Biochemist: An aspartate, the second of an adjacent pair, sits in a loop at this site on a DUF6894 domain-containing protein from Bradyrhizobium. The binder is a nanobody, numbered sequentially along its chain.

The target is: MALYYFDTRDNDYFVPDDIGVEIATFDQVKLAASQAMADFAKDVLPGSVVRILSIEVRDSSGPVLRVVLRFEIEHQLAH

The starting nanobody is: EVQLLESGGGEVQPGGSLRLSCAASGFRIGGFPMSWYRQAPGKQREWVSTIYFAGLTNYAESVKGRFTISRDNAKNTLYLQMSSLRAEDTAVYYCARAEPTEDPNARTAPRVWGQGTLVTVKP

Computed backbone of the complex, before any changes:
Amino acid sequence: MALYYFDTRDNDYFVPDDIGVEIATFDQVKLAASQAMADFAKDVLPGSVVRILSIEVRDSSGPVLRVVLRFEIEHQLAH
Amino acid sequence: EVQLLESGGGEVQPGGSLRLSCAASGFRIGGFPMSWYRQAPGKQREWVSTIYFAGLTNYAESVKGRFTISRDNAKNTLYLQMSSLRAEDTAVYYCARAEPTEDPNARTAPRVWGQGTLVTVKP
Repeated sequence: MALYYFDTRDNDYFVPDDIGVEIATFDQVKLAASQAMADFAKDVLPGSVVRILSIEVRDSSGPVLRVVLRFEIEHQLAH
Repeated sequence: EVQLLESGGGEVQPGGSLRLSCAASGFRIGGFPMSWYRQAPGKQREWVSTIYFAGLTNYAESVKGRFTISRDNAKNTLYLQMSSLRAEDTAVYYCARAEPTEDPNARTAPRVWGQGTLVTVKP
């Protein structure tokens, strides 16, 4: 078990995680970060036109994983 | 605007149980990690528990095995189920959400707080 911190970014806005969560393996960290991105995106992307989200995972030694989602709605003018 | 309203506090005997609720408005609780904190008289506010995305949870060592954090995203409500209460659990309990910041190097974020709900465990 190790303590991991899940910071989030939403464009220029940042929410640091100063609590953390204990996770047993790095494979579980990757899964949790991917699921975190899915949940995060579901709650914040509706209504967006351009948005960049990230889940930035760190441990006591520093950054270990970053999950990034770049979202854009493109209007198609060829009608 | 963002608002948090705690309820469910009261007096209870040692070994008793209470369930606290936190009704959120102005945002969706599913999009944020949500926390409970508490402040006993004369002490600093201390972290109790956090619920993250994907249902991950963490607890202060002093409450592990006795308290359970949960949320109902449809009702936009956070809960804290407290069991095996002790005199040391007497405090005002607050739910909290971190405020986003534009500082990319922040280690902590200010919190949005509710008004709190008092839990008293009689000696």

Structural biologist: All structures and outcomes here are computed predictions, plausible but unconfirmed by measurement. Residues are the nanobody's unless I call them the target's, and the baseline is the best design so far.

Biochemist: In CDR3, D103 grazes target F14 and R111 forms a salt bridge with that aspartate, target D18. Does D103G with R111Q give better predicted affinity than the start?

Structural biologist: No, far poorer. No reliable pose emerges. Losing the charge pair is a plausible cause, but glycine may also loosen the loop.

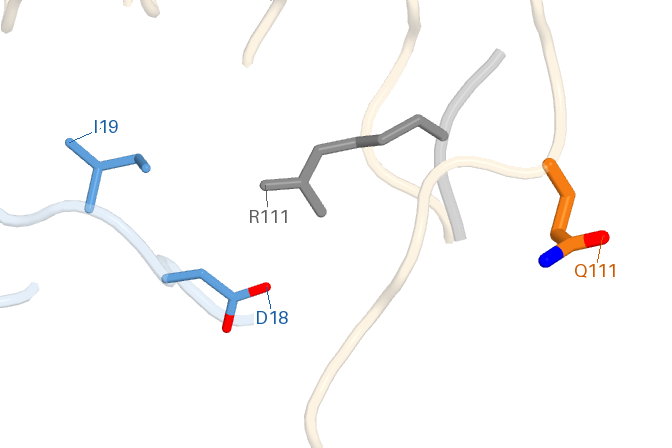
R111Q is shown with the old side chain gray, the new one orange, and target D18 and I19 blue. Each close-up shows one of several predicted models, with close polar atoms joined by dashes; some don't hold up in repeat predictions, and the text doesn't count them.

Biochemist: A109 in CDR3 rests against target P16. For predicted binding, is A109W an upgrade or a downgrade?

Structural biologist: A large downgrade, again without a trustworthy pose. Tryptophan may be too bulky for this spot.

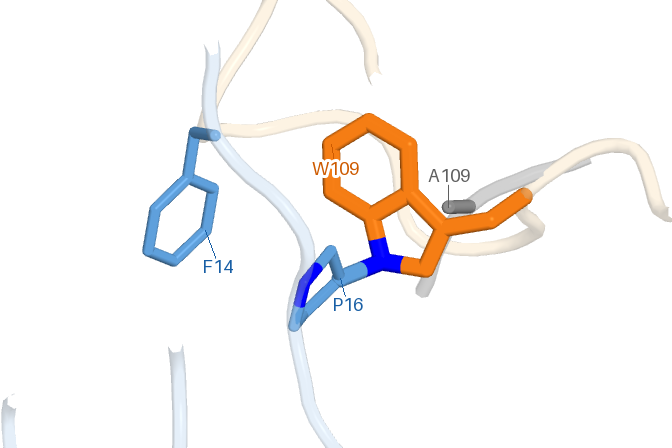
A109W is shown beside target F14 and P16.

Biochemist: F53 in CDR2 contacts target T8 and A36, and T108 in CDR3 meets target D18. Would you expect F53W with T108I to destabilise the complex?

Structural biologist: No, it is likely stabilised, and both mutations enter the baseline. W53 keeps those contacts and reaches D39 on the target's helix, while I108 only brushes target P16 and D18, and N58 leaves target V21. The larger ring may cover the helix better, though this trial cannot separate the mutations.

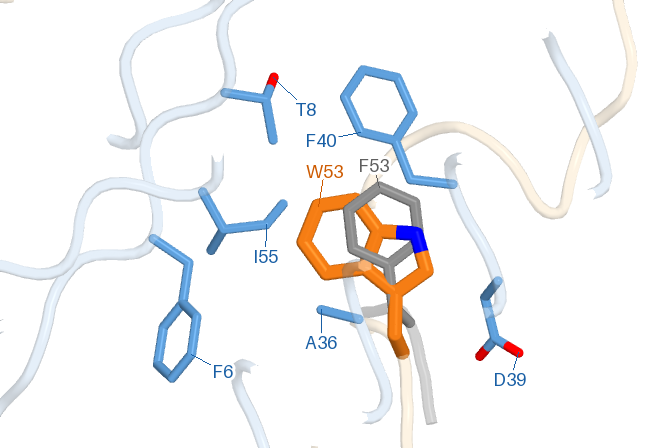
F53W is shown among target residues including T8, A36 and D39.

Biochemist: Y52 in CDR2 lies against target D17, G20 and V21, hydrogen-bonding to that aspartate and the glycine's backbone. How does predicted affinity change with Y52L?

Structural biologist: It falls sharply, and the nanobody cannot be placed with confidence. Leucine presumably cannot replace the ring's broad surface and polar tip.

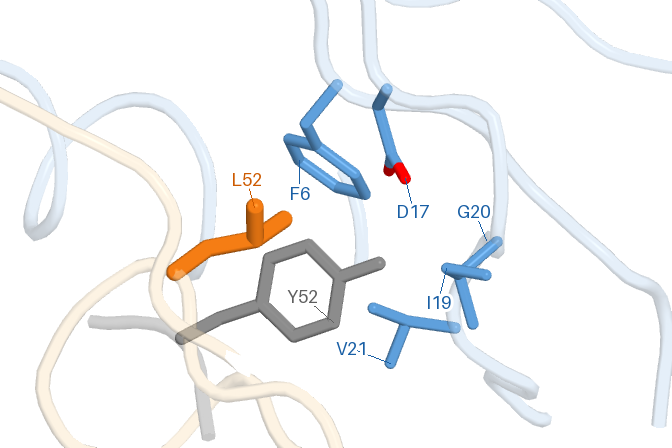
Y52L is shown with target F6, D17, I19, G20 and V21.

Biochemist: A98 in CDR3 just reaches target V15. Does A98P give better predicted affinity than the baseline?

Structural biologist: Yes, better, so it is carried forward. P98 settles against target V15, L56 gains contact with target A32, and the A109 backbone hydrogen-bonds to target D18. Proline probably adds nonpolar contact while stiffening the base of the loop.

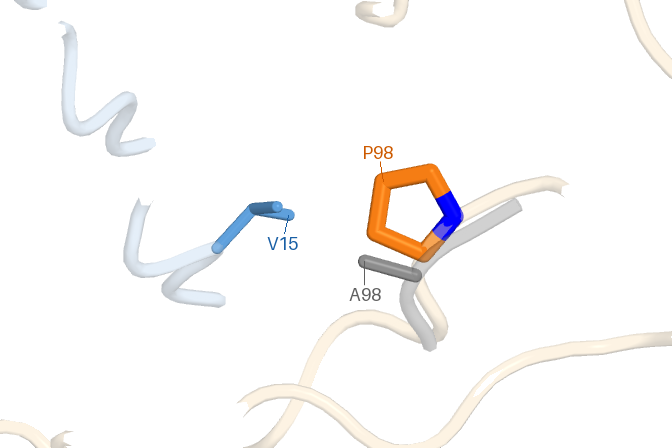
A98P is shown next to target V15.

Biochemist: G30 in CDR1 skims target D39 and D43, and Y52 by now also touches target F6. Is G30R with Y52L an upgrade or a downgrade for modelled binding?

Structural biologist: A downgrade. R30 meets both aspartates and forms a salt bridge with target D43, but L52 retains only target F6 and V21, without hydrogen bonds. Given Y52L's result alone, leucine is the likely liability.

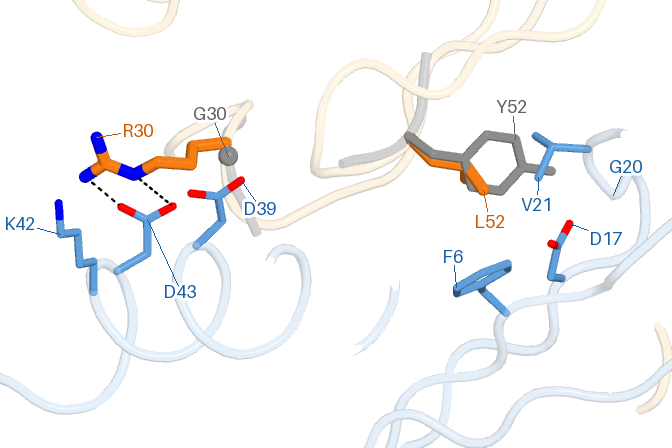
Y52L and G30R are shown with target residues including F6, D17, V21, D39 and D43.

Biochemist: Y52 has its hydrogen bonds to the target's loop, and W53 covers target T8, A36 and D39. Would Y52F with W53F destabilise the complex?

Structural biologist: No, stability likely stays about the same, and the baseline stands. F52 loses the hydrogen bonds but lies against target D17, I19, G20 and V21, while F53 trades target T8 for F40. This suggests that the ring at 52 matters more than the hydroxyl, although the mutations could offset each other.

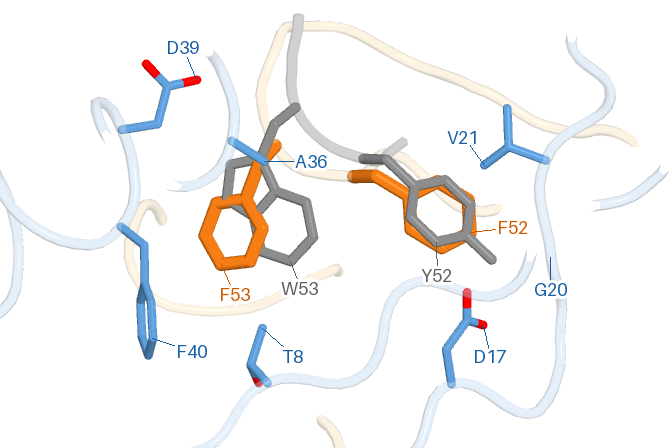
Y52F and W53F are shown with target residues including D17, V21, A36 and F40.

Biochemist: G31 in CDR1 lightly touches target F40 and D43. Describe the change in predicted affinity from G31A.

Structural biologist: It rises, and A31 joins the baseline. Alanine itself only grazes those residues and target V44, but R28 gains a salt bridge with target D43 and F32 meets target V15. The benefit may be indirect, with a less flexible CDR1 positioning these neighbours.

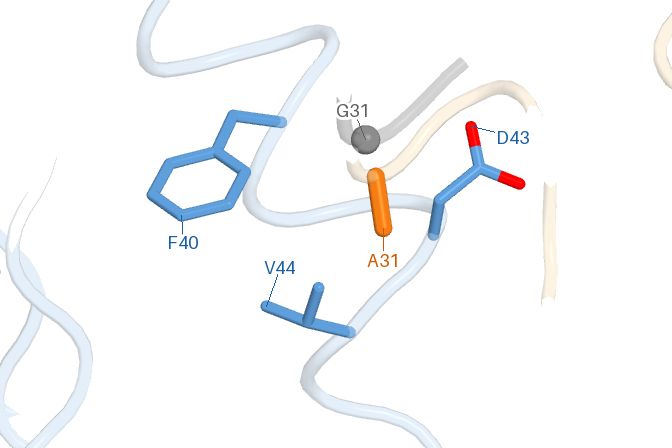
G31A is shown near target F40, D43 and V44.

Biochemist: W53 now spans target T8, A36, D39 and F40, while I108 skims target P16 and D18. Does reverting both, with W53F and I108T, improve predicted affinity?

Structural biologist: No, it is poorer. F53 touches the same residues and T108 rests on target D18, but Y52 loses target F6. The smaller ring may fill the space less well here, although the earlier pairing with Y52F tolerates it.

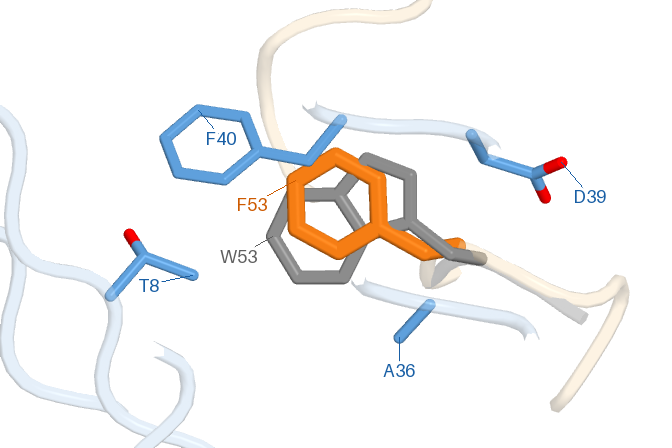
W53F is shown against target T8, A36, D39 and F40.

Biochemist: A54 in CDR2 sits against target A32 and Q35, its backbone hydrogen-bonded to target D39. Is A54H a predicted upgrade or downgrade?

Structural biologist: A downgrade. Histidine keeps target Q35 and hydrogen-bonds to target D39, but loses target A32. Y52 and L56 also leave target F6, and F32 leaves target V15. Extra bulk against the helix probably shifts the nanobody.

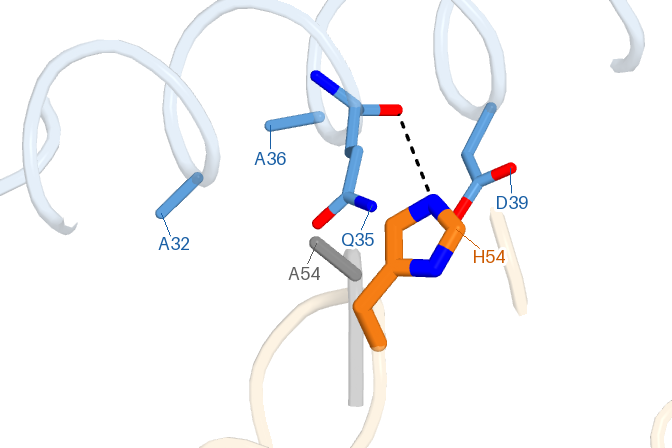
A54H is shown beside target A32, Q35, A36 and D39.

Biochemist: In CDR3, E102 leans on target Y13 and the P104 backbone hydrogen-bonds to target R9. Would you expect E102I with P104Y to destabilise the complex?

Structural biologist: No, stability is likely about unchanged, so neither is kept. I102 still meets target Y13. Y104 contacts target R9, D12 and F14 and bonds to that aspartate's backbone. The old hydrogen bond goes, as does A106's contact with target F14, so gains and losses may cancel.

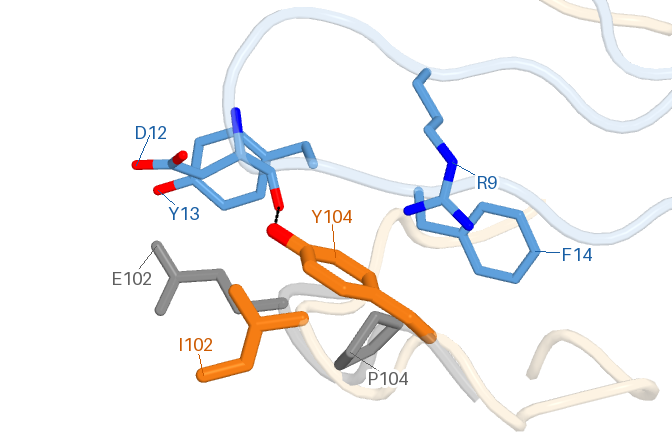
P104Y and E102I are shown with target R9, D12, Y13 and F14.

Biochemist: G30 makes glancing contact with target D39, F40 and D43. What does G30N do to predicted affinity?

Structural biologist: It holds steady, and glycine stays. N30 hydrogen-bonds to target D39 and A31 sits closer to the helix, but R28's salt bridge disappears, along with some packing by F32 and W53. It looks like an even exchange.

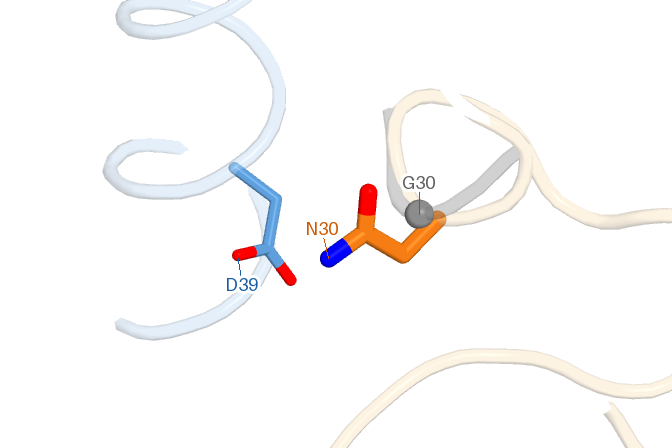
G30N is shown near target D39, with the old binder laid onto the new pose.

Biochemist: A109 touches target P16, and both its backbone and R111's charge engage target D18. Does A109Y with R111N give better predicted affinity?

Structural biologist: No, poorer. Y109 still touches target P16, but both links to target D18 vanish, and N111 finds no steady partner. Either mutation could be responsible, since earlier variants with bulk at 109 or no charge at 111 also fare badly.

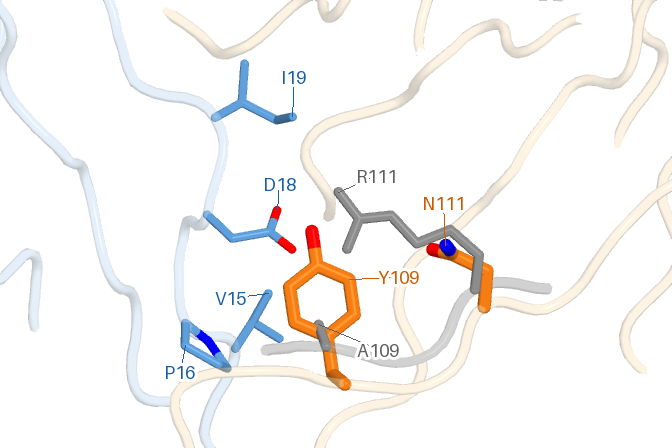
A109Y and R111N are shown with target V15, P16, D18 and I19.

Biochemist: I108 only brushes target P16 and D18. For predicted binding, is I108T alone an upgrade or a downgrade?

Structural biologist: Neither; it is a sideways move, and isoleucine remains. Threonine rests on target D18 without evident benefit. That points to position 53 as the likely driver in both trials that change 53 and 108 together.

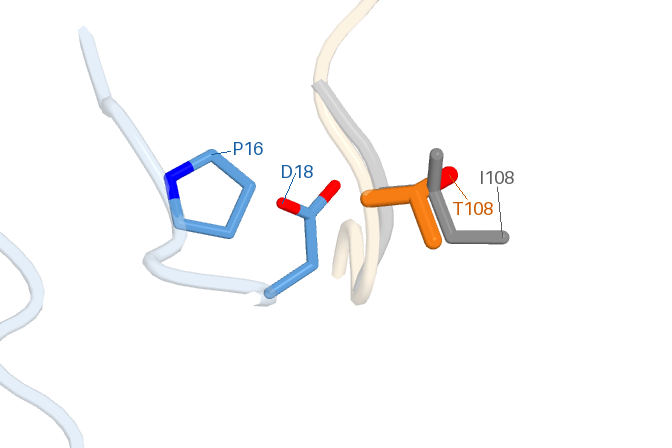
I108T is shown beside target P16 and D18.

Biochemist: R107 in CDR3 lies near another positive charge, target R58. Would R107P destabilise the complex?

Structural biologist: No, stability likely stays much the same, and the baseline is unchanged. Proline removes the like-charge pairing and grazes target P16 and D18, but A109 loses its backbone hydrogen bond. Either the repulsion is mild or the effects may balance.

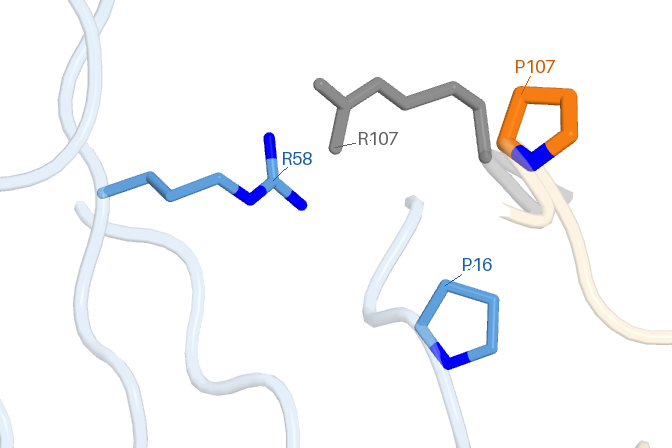
R107P is shown with target P16 and R58.

Biochemist: T101 in CDR3 lies against target F14, and their backbones share a hydrogen bond. Describe the change in predicted affinity from T101Q.

Structural biologist: It holds steady, so threonine stays. Q101 keeps the backbone bond, though it and A106 no longer pack against target F14, and A109's bond to target D18 goes. R107 also moves clear of target R58. The backbone pairing probably matters more than this side chain.

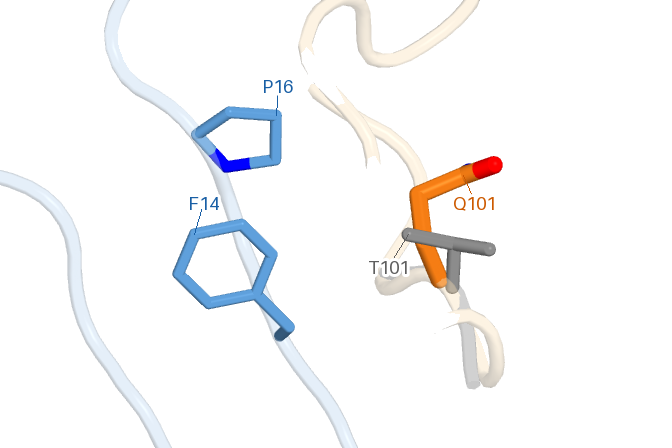
T101Q is shown next to target F14 and P16.

Biochemist: Which design comes out best overall?

Structural biologist: The one carrying G31A, F53W, A98P and T108I. Its predicted binding is far better than the start's, and its interface is modelled with confidence.

Its sequence is: EVQLLESGGGEVQPGGSLRLSCAASGFRIGAFPMSWYRQAPGKQREWVSTIYWAGLTNYAESVKGRFTISRDNAKNTLYLQMSSLRAEDTAVYYCARPEPTEDPNARIAPRVWGQGTLVTVKP

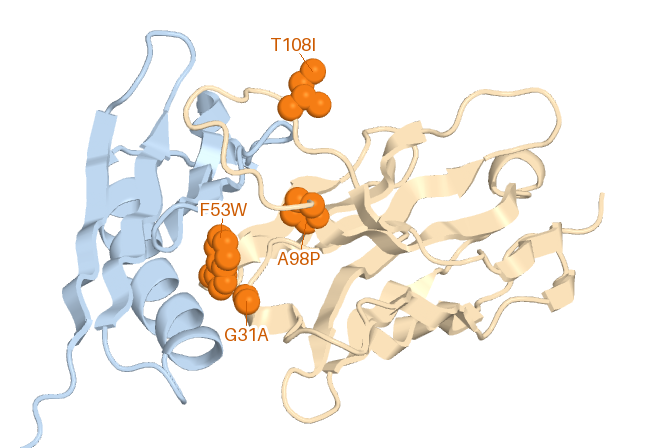
The whole final complex is shown with the target pale blue, the binder pale orange, and side chains that differ from the start as orange spheres.

Biochemist: So what does this target want from a binder?

Structural biologist: The predictions favor aromatic rings in CDR2: one at 52 against the target's stretch from D17 to V21, and preferably tryptophan at 53 between target T8 and the helix. They favor alanine over glycine at 31 and proline at 98 against target V15, both perhaps steadying their loops. CDR3 does best keeping its backbone pairing with target F14, a small residue at 109 and, probably, arginine at 111 opposite target D18.

They disfavor leucine at 52, bulky replacements for the alanines at 54 and 109, and combinations that remove R111's salt bridge. Positions 30, 101, 102, 104, 107 and 108 each tolerate a substitution, but new contacts there bring no predicted gain.